# Reading a nanobody's interface with a SnoaL-like protein

The starting design is a 122-residue nanobody that meets its target, a bacterial SnoaL-like domain-containing protein, with all three CDR loops. Every structure and outcome here is a computed prediction; nothing was measured in an assay.

Target: MSLEEKIVSAVHTYLASFERKDLDAIIDLYADDCWIEDPVGSDRKVGKPALREFYQIAMDAGAKGTLESEIRVAGNEAAFAFCIEIETKKGPMTINPIDVMTFNEEGKITSMRAFFGPRNQRMV

Starting nanobody: QVQLQESGGGLVQAGGSLRLSCAKSGRTSIIQVTGWFRQAPGKEREFVAAIYSGGGDTNYADSVKGRFTILRDKGMNTAYLQMNSLEPEDTAVYYCAASRLWIRDYDAFEFWGQGTQVTVSS

The predicted pose of the binder on its target:
Amino acid sequence: MSLEEKIVSAVHTYLASFERKDLDAIIDLYADDCWIEDPVGSDRKVGKPALREFYQIAMDAGAKGTLESEIRVAGNEAAFAFCIEIETKKGPMTINPIDVMTFNEEGKITSMRAFFGPRNQRMV
Amino acid sequence: QVQLQESGGGLVQAGGSLRLSCAKSGRTSIIQVTGWFRQAPGKEREFVAAIYSGGGDTNYADSVKGRFTILRDKGMNTAYLQMNSLEPEDTAVYYCAASRLWIRDYDAFEFWGQGTQVTVSS
């Protein structure tokens, strides 16, 4: 598979894994030397143990991910819009981020930044 | 496990100012939003202000807009509520609250402090 094909496959696996609660599948998409900012401007979470804690919280809240755009790939980077729906005590809520990811030559995610703010969140 | 402790409450004259602090301890790295709520005698607890992780986005109840400012220390275990132009109607017990989810549904906050009394005299 080309790097582009690996990147596109990784994004689809990433989004599909939330509803399946497949934490290992999400973590296995990342390189060992990785970090995320979710949302951009928050403290970086560095390395797989920190990412496991972060993604477990989302899965415990019943996160479901749905792609909302083409996946844009340029070189070793991708950007895509998507919807995350989660359960809260008051009912379901959506966040509509854009993620920007960088990848290594093996197609593993080396960084992820999620762009969203108050304008990108709604109660359903 | 996250613990929240409020401080800075007290008695102040109408038109005065007061600054509340909320110290967070425990696993604070998982917190995505910190907020302030208040409960006046005989009334339900109501939302006052929230500050979100990321770009420092904030939200305020209409009754306090322009008078109150929520702030946090960078890197932070402390949030503040700066209260200016205080009115007798601001008299309440003020609570700090926090959530692990980036949420706008304020009744869904998970962690709560014990509260601090603010009394505004006429």

Numbering is sequential along each chain, with no antibody scheme. In CDR1, Arg27 forms a salt bridge with target Glu53, and Ile30 rests on target Glu53 and Ile57. CDR2's Asp57 touches target Pro118. CDR3 reaches furthest: Trp102 lies against target Pro39, Phe116 to Pro118 and Gln121, Ile103 meets target Met93, and Asp107 pairs with target Lys90.

Mutations are always in the binder. Each variant is made from, and compared with, the best so far, called the working design.

## 1. CDR1 and CDR2

Problem: What does R27K/I30R/G54D do?

Solution: It scores far below the starting design. No reliable pose emerges, so the new contacts are unknown. Binder Ile30 had offered a nonpolar surface to target Ile57, which arginine may suit poorly, but any of the three mutations could be responsible.

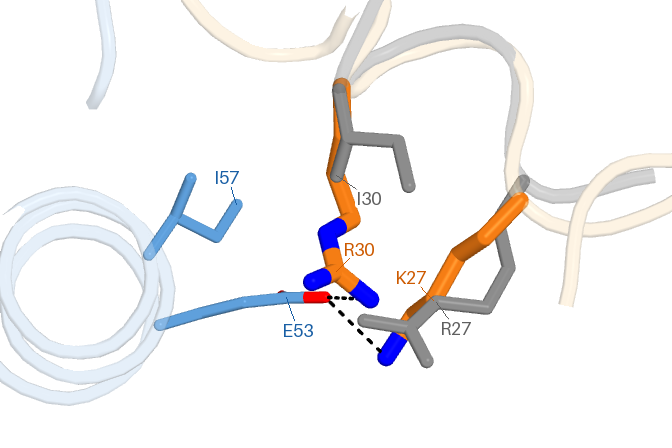
I30R and R27K near target Glu53 and Ile57, with old side chains gray, new ones orange and target residues blue. In every panel, a dashed line is a polar contact in that particular model; the text follows the consensus of the predictions, so the two can differ.

## 2. Along CDR3

Problem: How does L101K/I103V/D105N fare?

Solution: This variant also scores far below the start, and cannot be placed with confidence. Binder Leu101 had sat against target Ala61 and Ile86, a plausibly awkward spot for lysine's charge. The other mutations shorten the side chain facing target Met93 and remove an acid beside target Lys90.

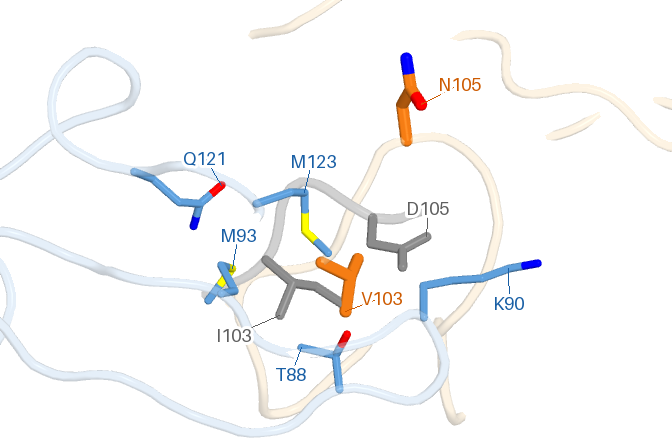
D105N and I103V laid onto the earlier pose, with target Lys90, Met93 and Gln121.

## 3. CDR2 and CDR3

Problem: What happens with G54Y/D57F/D107S?

Solution: The result scores far below the start. Its pose is too uncertain to interpret. Tyrosine may crowd the target's Pro39 to Ser42 loop, which binder Gly54 only grazed, and serine cannot keep the salt bridge to target Lys90.

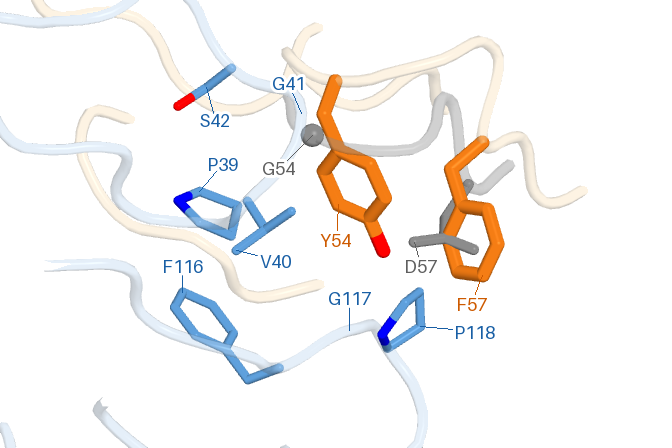
G54Y and D57F near target Pro39 to Ser42 and Phe116 to Pro118.

## 4. Positions 54, 104 and 109

Problem: Where does G54A/R104H/F109G land?

Solution: It scores far below the start, again without a dependable pose. Binder Arg104 had leaned on target Gln121, while Phe109 had no lasting target contact. Every variant replacing binder Gly54 so far has fared badly, hinting that its small size or flexibility matters, though none changes it alone.

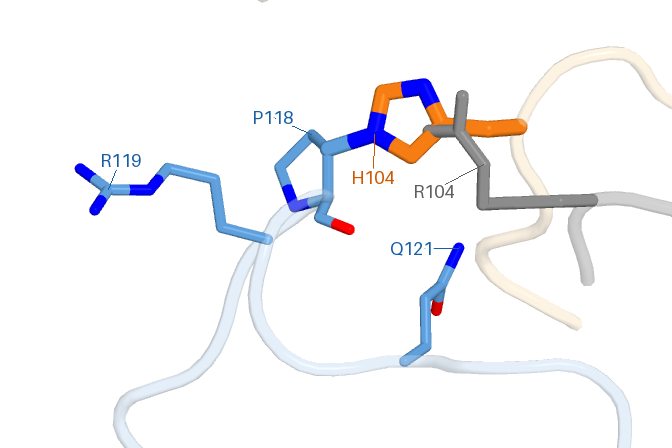
R104H beside target Pro118, Arg119 and Gln121.

## 5. Position 55

Problem: What comes of G55R, in CDR2?

Solution: It scores far above the start and becomes the working design. Glycine only brushed target Val40. Arginine hydrogen-bonds to that residue's backbone and lies against target Gly41, with which it also shares a backbone-to-backbone bond.

The pose shifts too. Binder Gly54 gains a backbone bond to target Asp43 and binder Arg104 bonds to the backbone of target Pro118, while binder Gln32 loses its bond to target Asp38. The gain belongs to this mutation, and probably reflects better seating of CDR2 on the target loop.

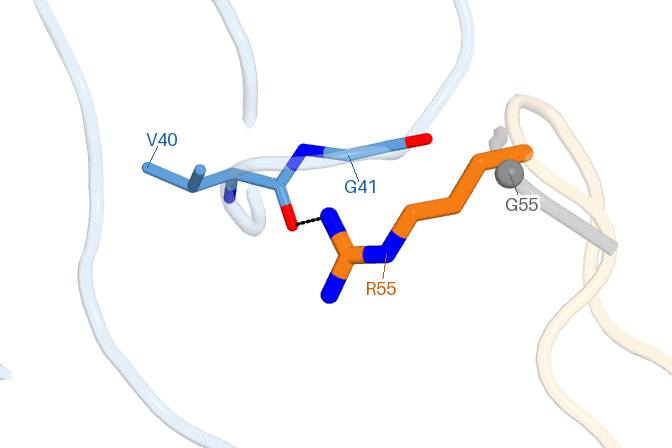
G55R with target Val40 and Gly41, the old binder laid onto the new pose.

## 6. Positions 103 and 104

Problem: How does I103L/R104Y compare?

Solution: The pair scores above the working design and is carried forward. Leucine keeps isoleucine's contact with target Met93. Tyrosine gives up arginine's bond to target Pro118, but keeps the backbone bond to Gln121 and extends its packing to Phe116 and Gly117. A flat ring plausibly suits this largely nonpolar patch, although the two mutations are not separated here.

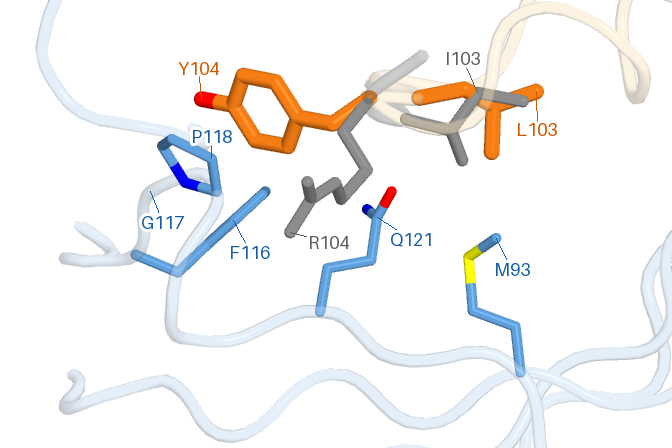
R104Y and I103L against target Met93, Phe116 to Pro118 and Gln121.

## 7. Positions 103 and 107

Problem: What is the effect of L103H/D107F?

Solution: It scores below the working design. Histidine still touches target Met93, but is a more polar partner for it. Phenylalanine reaches target Lys90 without aspartate's salt bridge, and binder Trp102 loses its backbone bond to target Gln121. Any of these changes could contribute.

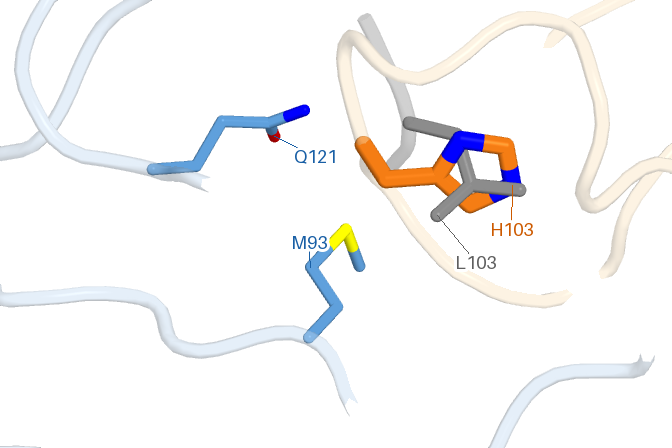
L103H beside target Met93 and Gln121.

## 8. CDR1 and CDR3

Problem: What follows from T34M/W102Y/F109L?

Solution: This variant scores above the working design and replaces it. Tyrosine keeps tryptophan's contacts with target Pro39, Ser42 and Gln121, but leaves Phe116. Neither binder Met34 nor Leu109 steadily touches the target. Elsewhere, binder Ile30 gains target Phe54, and binder Arg27 loses its salt bridge. The contacts do not single out a cause.

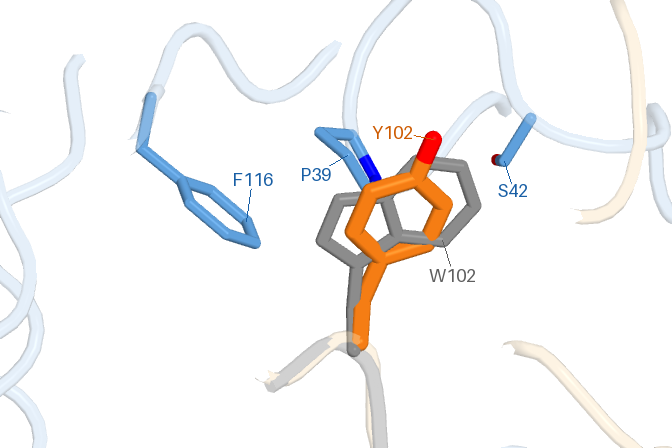
W102Y with target Pro39, Ser42 and Phe116.

## 9. Positions 55, 102 and 104

Problem: How does R55N/Y102N/Y104I turn out?

Solution: It scores far below the working design. Binder Asn55 keeps target Gly41 but loses the bond to Val40. Binder Asn102 trades target Ser42 for Phe116 and adds a bond to Gln121. Binder Ile104 loses target Phe116, Gly117 and the backbone bond to Gln121. One new hydrogen bond apparently cannot repay these losses.

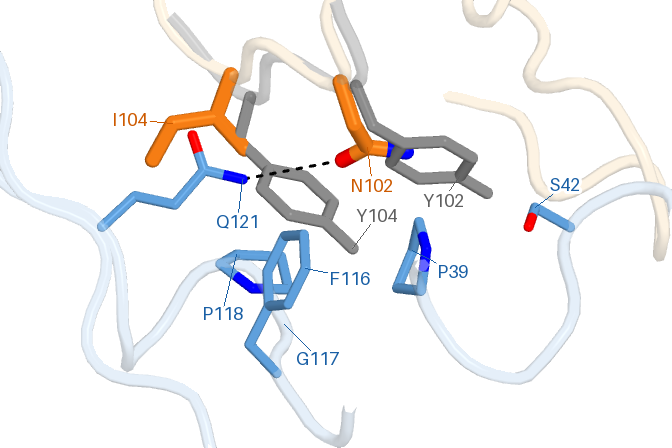
Y104I and Y102N among target Pro39, Ser42, Phe116, Pro118 and Gln121.

## 10. Positions 54, 55 and 103

Problem: What does G54P/R55E/L103R bring?

Solution: The variant scores far below the working design, with no trustworthy pose. Proline restricts the backbone where binder Gly54 bonded to target Asp43. Glutamate reverses the charge next door, and arginine brings a charge to where leucine met target Met93. Each is a plausible liability.

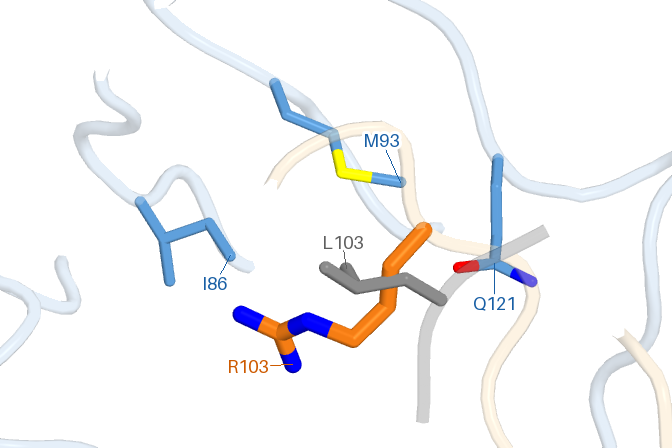
L103R near target Ile86, Met93 and Gln121.

## 11. Positions 30 and 108

Problem: Where does I30V/A108D stand?

Solution: It scores below the working design. Alanine simply rested on target Lys90, whereas aspartate adds hydrogen bonds to target Thr88 and the backbone of Lys89 and Lys90. However, valine loses target Phe54 and Ile57 and only skims Glu53, and binder Asp107 leaves target Lys90. The lost packing may outweigh the added bonds.

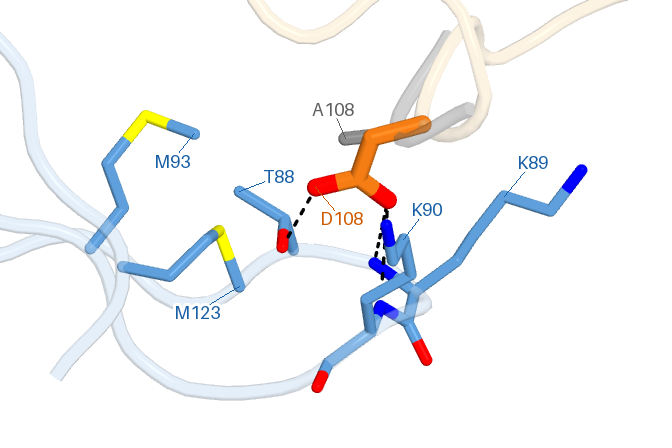
A108D beside target Thr88, Lys89 and Lys90.

## 12. Position 104

Problem: What does Y104F change?

Solution: It scores about level with the working design, which keeps its tyrosine. Phenylalanine covers the same target residues, Phe116 to Pro118 and Gln121, and retains the backbone bond. The hydroxyl therefore seems dispensable.

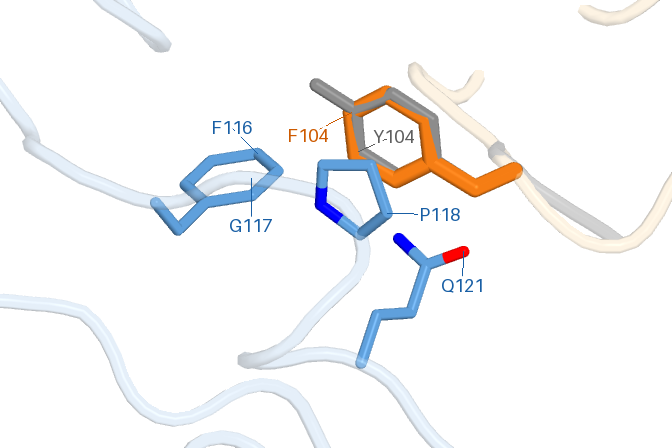
Y104F against target Phe116, Gly117, Pro118 and Gln121.

## 13. Positions 55 and 104

Problem: How does R55D/Y104R perform?

Solution: This pair scores below the working design. Aspartate holds target Gly41 but loses the bond to Val40. Arginine, back at binder position 104, keeps target Pro118 and Gln121 but gives up Phe116 and Gly117. Both losses echo variant 9, though their shares remain unknown.

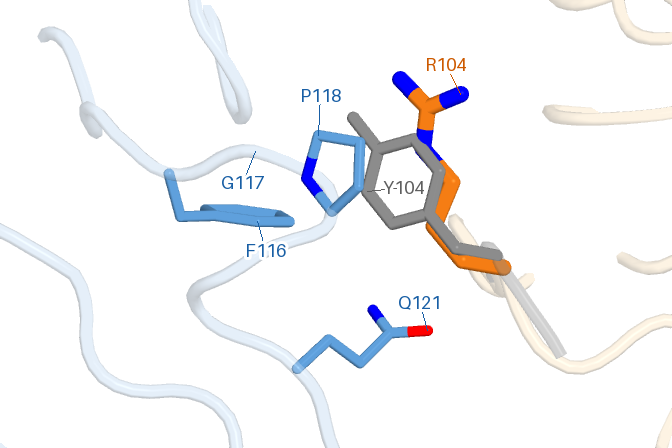
Y104R with target Phe116, Gly117, Pro118 and Gln121.

## 14. Position 102

Problem: What results from Y102D?

Solution: It scores below the working design. Aspartate keeps target Pro39 and the backbone bond to Gln121, exchanging Ser42 for Phe116. A small charged group is probably a poorer partner than an aromatic ring for these mostly nonpolar neighbors.

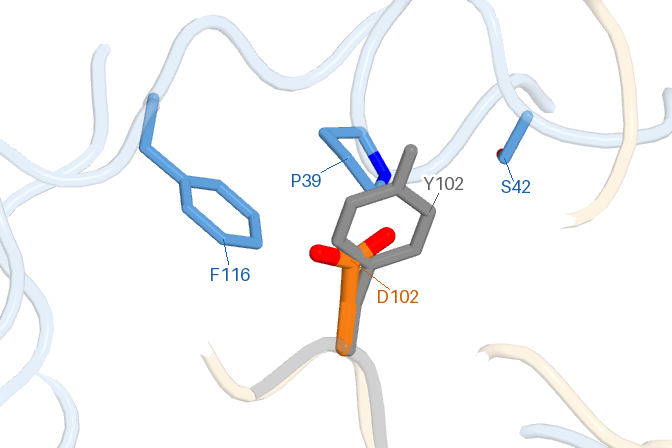
Y102D beside target Pro39, Ser42 and Phe116.

## 15. Position 104 again

Problem: And what of Y104L?

Solution: Leucine scores below the working design's tyrosine. It retains target Gly117, Pro118 and the backbone bond to Gln121 but loses Phe116, which binder Tyr102 now touches. Given phenylalanine's result, being nonpolar seems insufficient here: the ring's reach and shape appear to count.

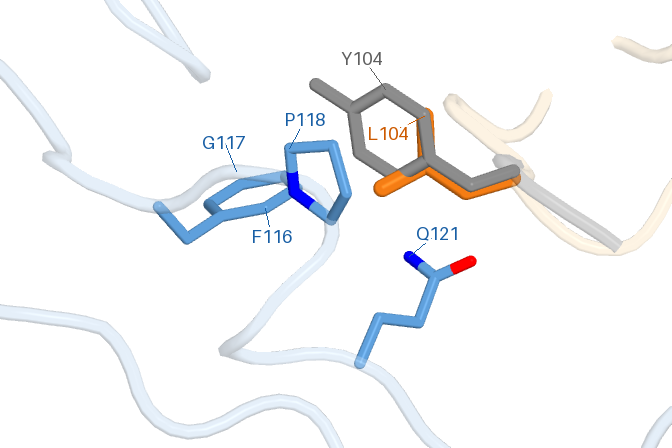
Y104L against target Phe116, Gly117, Pro118 and Gln121.

## The final design

The best design is variant 8, carrying T34M/G55R/W102Y/I103L/R104Y/F109L. It scores far above the start, and its interface is predicted with confidence.

Final nanobody: QVQLQESGGGLVQAGGSLRLSCAKSGRTSIIQVMGWFRQAPGKEREFVAAIYSGRGDTNYADSVKGRFTILRDKGMNTAYLQMNSLEPEDTAVYYCAASRLYLYDYDALEFWGQGTQVTVSS

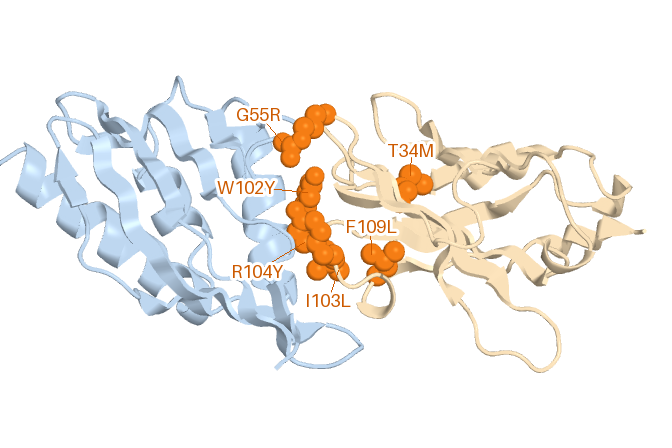
The whole final complex, target pale blue and binder pale orange, with side chains that differ from the start as orange spheres.

## What this target wants

The predictions most clearly favor arginine at binder position 55, against target Val40 and Gly41, and tyrosine or phenylalanine at 104, spanning target Phe116 to Pro118 and Gln121. They prefer tyrosine to aspartate at 102. The backbones of both 102 and 104 bond to target Gln121.

With less certainty, since these positions never change alone, they favor binder Gly54 beside the target loop, Ile30 on target Phe54 and Ile57, Leu101 on target Ala61, and Leu103 on target Met93. Binder Asp105 and Asp107 supply acids beside target Lys90. The final model also has binder Thr28 and Ser29 bonding to target Glu53, and binder Arg100 pairing with target Asp60.

The predictions argue against losing the rings at 102 and 104 and, more tentatively, against replacing binder Gly54, placing acids at 55, putting charges on nonpolar contacts, or trading packing for extra hydrogen bonds.